Q: The target is a nuclear transport factor 2 family protein from Sphingomonas.

Target sequence: MHRIPAALLILTPLIPVAAQTPTVPDLAELRGAADAFRIAQERGDKAELERLLAPDFLFVRASGRVGDRREFIDGFTAPGIKLDPIRVSDPLLIRVSAEVAIVGGEAWLRGTQNGAALAQHYRFNDTFARRGGRWQVVYTQITPLPL

Starting nanobody sequence: QVQLVETGGGLVQPGGSLRLSCTASGFTLSDYDTNWVRQAPGKGLEWLSGIDATFDMLYYADSVKGRFTISRDNAKNTLYLQMNSLQPDDTAVYFCAKGKKSGGPSVGALDAMDYWGQGTQVTVSS

A: Every structure and outcome here is predicted, and none rests on measurement.

Q: Numbering each chain sequentially, the first trial is T54F/M57F/P105L in the binder. In CDR2, T54 touches target G75 and makes a backbone hydrogen bond to R61, while M57 lies against target Q120 and P144. In CDR3, P105 touches target A78, I81 and Q113, and its backbone bonds to N114. Is the change favourable for binding?

A: Yes, it is predicted to be favourable, and this becomes the working design. F54 adds target F59, F72 and F76, and F57 adds target A62, Y122 and I142. L105 rests on target F76 and I81, its backbone now bonding to Q113. Larger nonpolar side chains probably cover this hydrophobic surface more fully, though no single swap can take the credit.

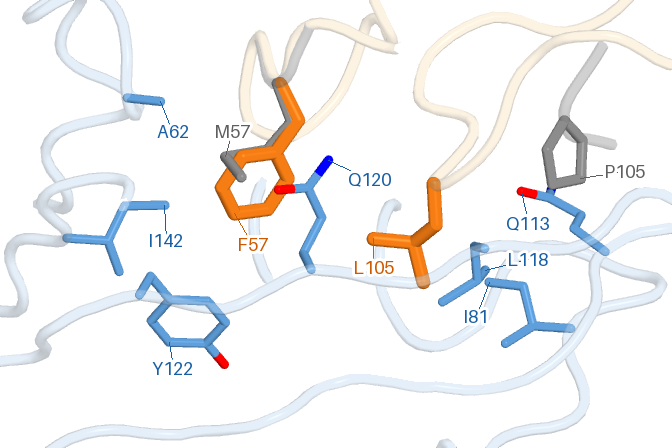
P105L and M57F near target I81, Q113, Y122 and I142, with the old binder laid onto the new pose, old side chains gray, new ones orange and target residues blue. Only one of the repeated predictions is pictured each time, with dashes for its possible hydrogen bonds; the text follows the consensus of the predictions, so the two can differ.

Q: Next is F54L/Y59M/L105D. Binder F54 sits among the target's three phenylalanines, Y59 in CDR2 touches target Q120, and L105 meets target F76 and I81. Is this bad news for binding?

A: Yes, the prediction is very bad news, and the swaps are dropped. No reliable pose emerges. Placing a charged aspartate against nonpolar residues is a plausible cause, but the other swaps may contribute.

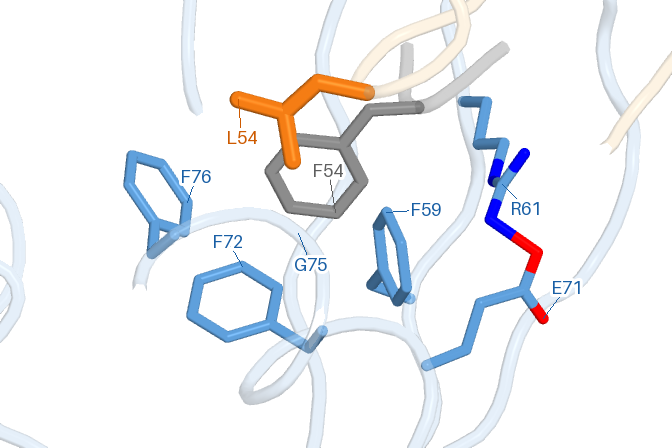
F54L beside target F59, F72, G75 and F76.

Q: Assume Y59F alone is introduced, removing the hydroxyl from the binder tyrosine that touches target Q120. Is binding predicted to drop?

A: Yes, it is predicted to drop, so tyrosine stays. The new ring lies against target L118 instead, while binder L105 loses target F76 and binder S106 loses target L118. The hydroxyl may help seat the ring by the polar Q120, to which it hydrogen-bonds in the starting design.

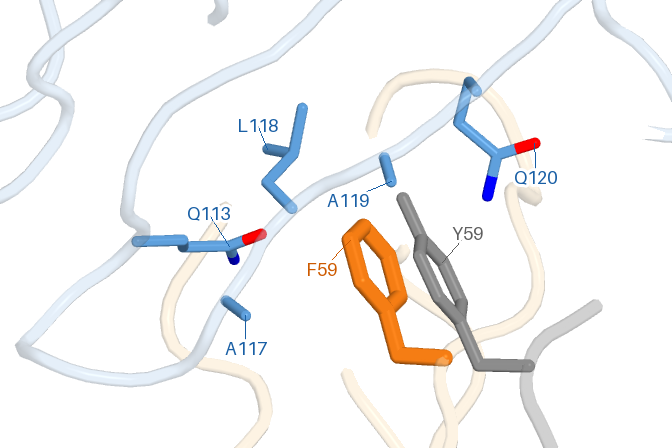
Y59F near target L118, A119 and Q120.

Q: Binder D56 in CDR2 touches target R61, hydrogen-bonds to S63 and forms a salt bridge with R65. What is the verdict on D56S: tighter, looser or the same?

A: Much looser, by prediction, so aspartate is kept. The variant cannot be placed with confidence. Serine is short and neutral, which suggests that a negative charge beside the two target arginines matters.

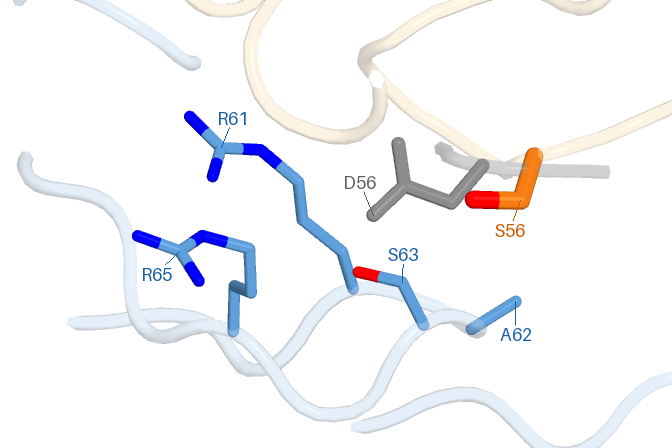
D56S beside target R61, S63 and R65.

Q: Binder F55 in CDR2 rests on target F59, F76 and I142 and pairs backbone to backbone with A62. In CDR3, K101 and G103 only graze target P79 and G75, respectively. How does F55D/K101H/G103T affect complex formation?

A: It is predicted to be strongly disfavoured, and the working design stands. There is no dependable pose to inspect. Burying aspartate in a hydrophobic patch seems the likeliest cost, although this trial does not isolate it.

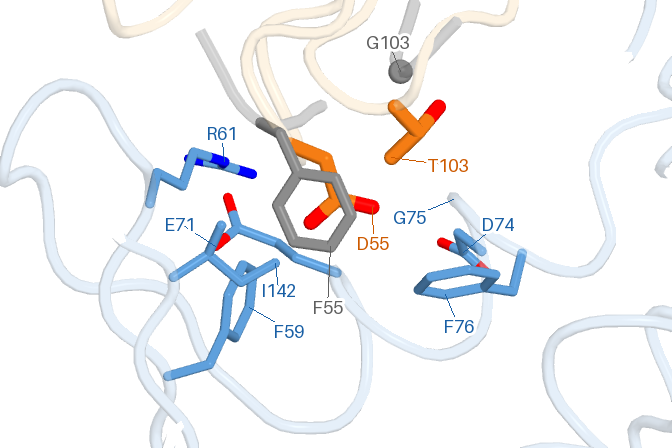
F55D and G103T near target F59, G75, F76 and I142.

Q: Binder V107 in CDR3 only brushes target A116. After V107P, does the binder attach better?

A: Yes, it is expected to attach better, and the swap joins the working design. Proline makes no lasting target contact, but binder L105 gains target L118, and binder S106 hydrogen-bonds to the backbone of target A117. Proline restricts the backbone, so it may hold the loop in a shape that suits its neighbours.

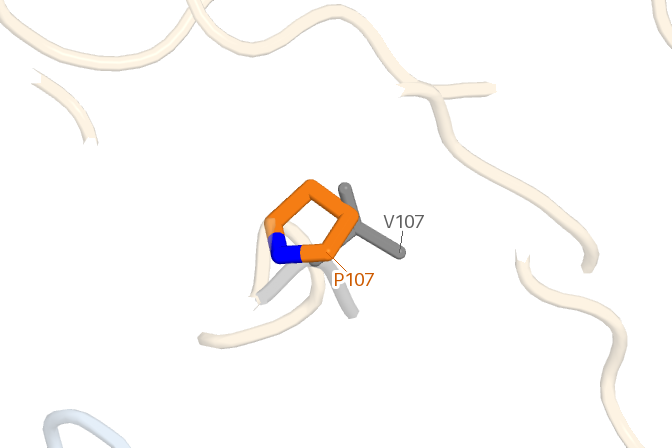
V107P, with no target residue near enough to be drawn.

Q: Now take D56Q/G104L/G108I. Binder D56 holds the salt bridge to target R65. In CDR3, G104 skims target G75, A78 and Q113, and G108 skims target A116. Is this favourable?

A: No, it is predicted to be highly unfavourable and is not kept. No trustworthy pose results. Glutamine removes the charge, and bulky replacements for glycine may distort the loop, but these effects cannot be separated.

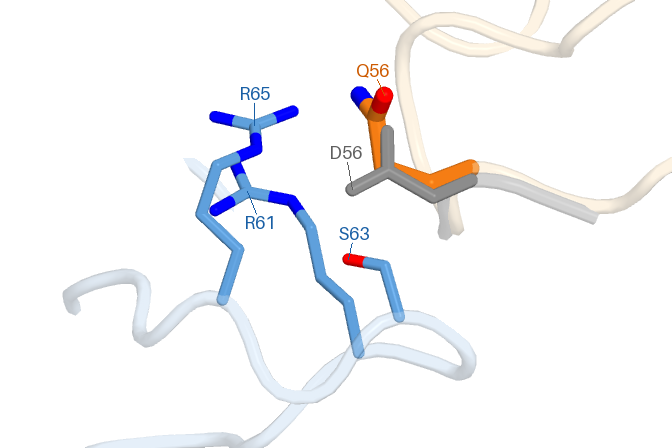
D56Q near target R61, S63 and R65, with the variant laid onto the earlier design's pose.

Q: Binder L105 now nestles among target F76, I81, L83, L109 and L118, with a backbone hydrogen bond to Q113. Is L105Q bad news?

A: Yes, very bad news for predicted binding, so leucine stays. The pose becomes uncertain. Glutamine is of roughly similar size, but its amide probably gives up water without finding polar partners in this pocket.

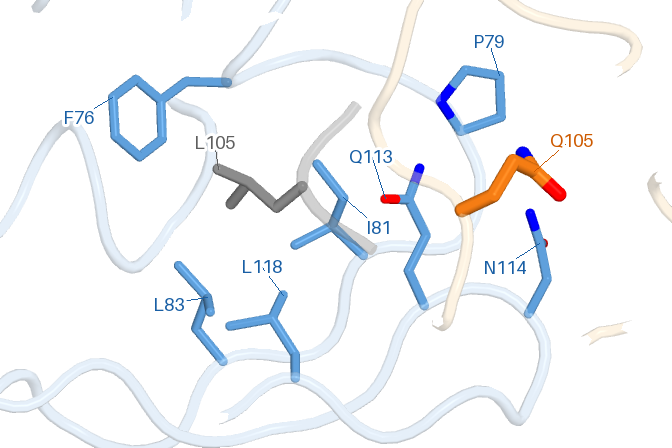
L105Q among target F76, I81, L83 and L118, with the variant laid onto the earlier design's pose.

Q: Suppose Y59F/G103T/S106N is introduced. Binder Y59 touches target Q120, and the backbones of binder G103 and S106 bond to target Q113. S106 also bonds to the backbone of target A117 and touches L118. Is binding predicted to drop?

A: Yes, it is predicted to drop sharply, and the working design is unchanged. Binder F59 still touches target Q120, and N106 keeps target A117 and L118. However, neither T103 nor N106 bonds to target Q113, and binder L58 loses a backbone bond to target Q120. Those lost bonds may explain the drop, with the blame hard to divide.

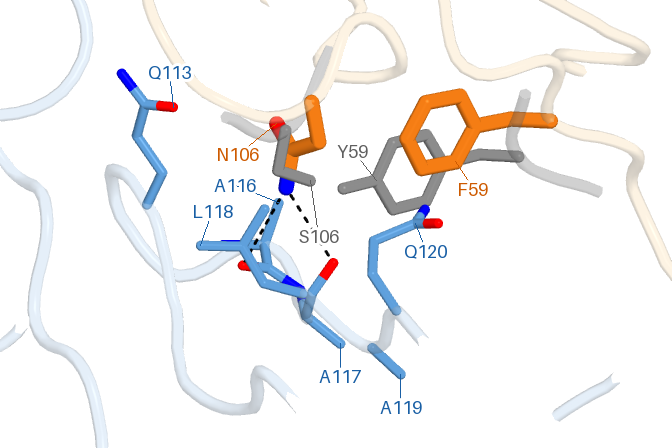
S106N and Y59F near target Q113, A117, L118 and Q120.

Q: Binder F55 currently touches target F59, R61, F72, F76 and I142, with its backbone bonded to that of A62. Is binding tighter, looser or the same with F55L?

A: Tighter, as modelled, and L55 enters the working design. It keeps target F59, I142 and the A62 bond but gives up the rest. The contacts alone do not explain the gain; perhaps leucine fits more easily beside the bulky binder F54.

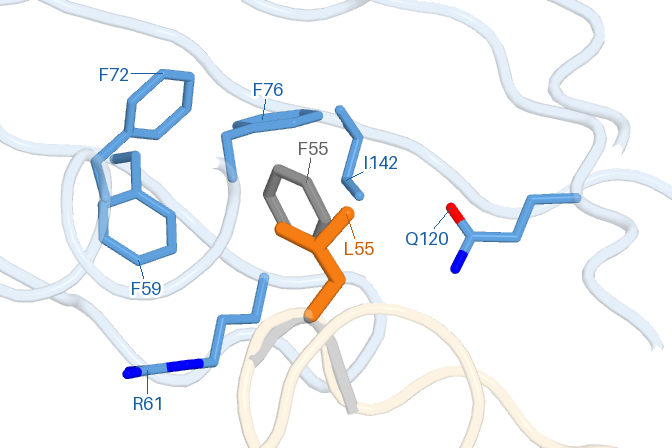
F55L among target F59, F72, F76 and I142.

Q: F54T/L105P/A109I restores two starting residues and changes another in CDR3. Binder F54 lies in the target's phenylalanine cluster, L105 contacts target F76, I81, L83 and L118, and A109 touches target N114. What is the prediction for complex formation?

A: It is predicted to be heavily disfavoured, so none of this carries forward. The pose shifts, T54 hardly reaches the target, and I109 has no steady contact. P105 lies against target G75, A78 and I81, and binder L55 loses its bond to target A62. Weakening two hydrophobic anchors at once is a likely reason.

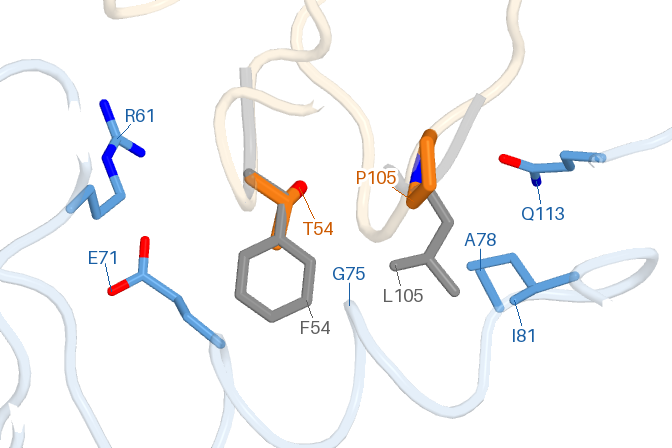
L105P and F54T near target R61, G75, A78 and I81, with the old binder laid onto the new pose.

Q: Besides filling its pocket, binder L105 makes backbone hydrogen bonds to target Q113 and Q120. Does the binder attach better after L105Y?

A: No, it is predicted to attach far less well, and leucine remains. Tyrosine keeps only the bond to target Q113, and the pose shifts, again breaking the link from binder L55 to target A62. The ring is probably too large or rigid for the pocket.

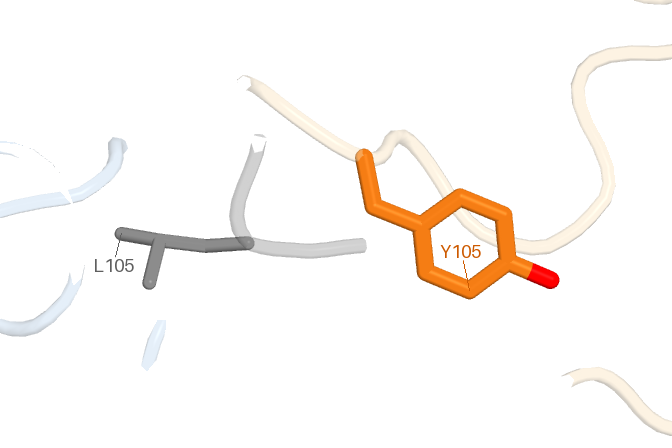
L105Y, with the old binder laid onto the new pose and no target residue near enough to be drawn.

Q: Binder F57 lies across target A62, Q120, Y122, I142 and P144. Is F57H a favourable change?

A: No, it is computed to be very unfavourable, so phenylalanine is retained. Histidine touches only target Q120. Its smaller, more polar ring seems a poor match for this largely nonpolar surface.

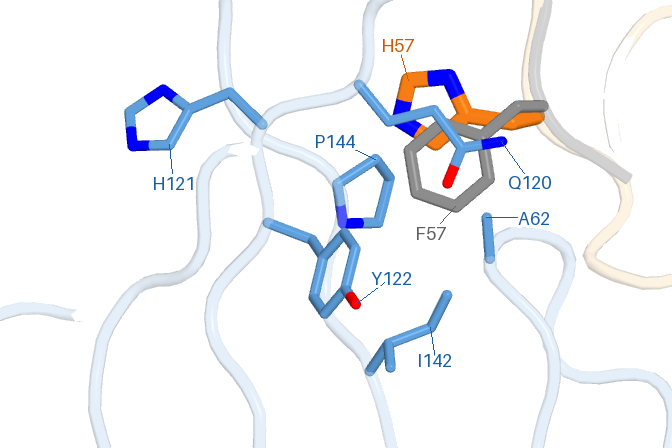
F57H beside target A62, Q120, Y122, I142 and P144.

Q: Binder S30 in CDR1 touches target R65 and bonds to it through the backbone. Binder D56 engages target R61, S63 and R65, while G103 grazes target A78. Is S30Q/D56Q/G103M bad news?

A: Yes, predicted binding is far worse, and the swaps are discarded. Q30 and M103 make the same contacts as before, and Q56 keeps target R61 and S63, but the salt bridge vanishes and the pose shifts. Binder R72 no longer sits near the like-charged target R65, yet that does not compensate. As with D56S, the lost negative charge is a likely cause, though it is not isolated here.

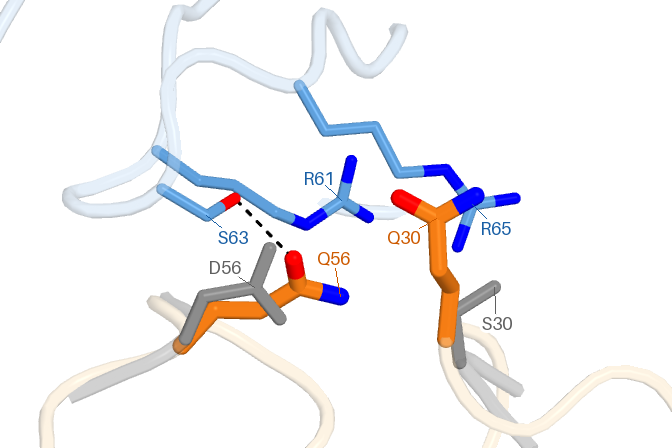
D56Q and S30Q near target R61, S63 and R65.

Q: Assume F54K replaces the binder ring that rests on target F59, F72, G75 and F76. Is binding predicted to drop?

A: Yes, it is predicted to fall steeply, so F54 stays. Lysine retains only the backbone bond to target R61, and the binder adopts a different pose. A flexible, charged chain probably cannot stand in for a ring in this cluster.

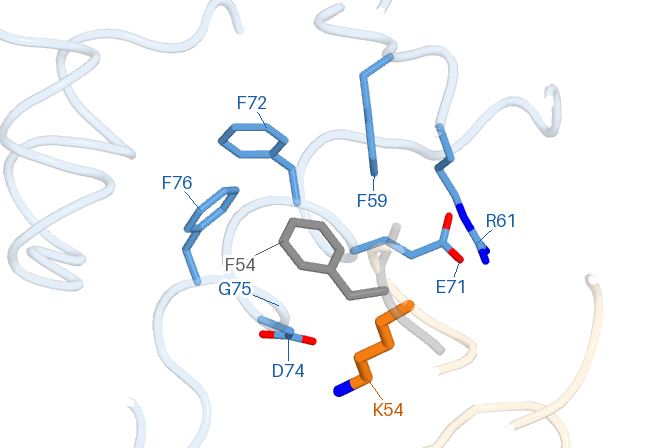
F54K near target F59, R61, F72 and F76.

Q: Which design is best overall?

A: The working design carrying T54F/F55L/M57F/P105L/V107P. It is predicted to bind far better than the start, with a confidently modelled interface.

Final sequence: QVQLVETGGGLVQPGGSLRLSCTASGFTLSDYDTNWVRQAPGKGLEWLSGIDAFLDFLYYADSVKGRFTISRDNAKNTLYLQMNSLQPDDTAVYFCAKGKKSGGLSPGALDAMDYWGQGTQVTVSS

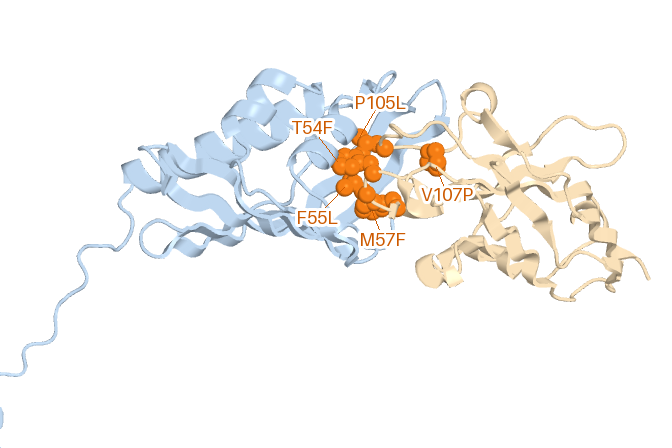
The whole final complex, with the target pale blue, the binder pale orange and side chains that differ from the start as orange spheres.

Q: What does this target want from a binder?

A: The predictions favour well-fitted hydrophobic side chains: binder F54 against target F59, F72 and F76, binder F57 against target Y122, I142 and P144, and binder L105 among target F76, I81, L83 and L118. Bigger is not always better, since leucine beats phenylalanine at binder position 55 and tyrosine at 105.

Around that core, they favour the negative binder D56 beside target R65, the hydroxyl of binder Y59 near target Q120, and proline at 107, which may shape CDR3. They argue against polar or charged residues at the hydrophobic anchors and against neutralising position 56. Replacing the binder's CDR3 glycines also looks risky, though that evidence comes only from combined swaps.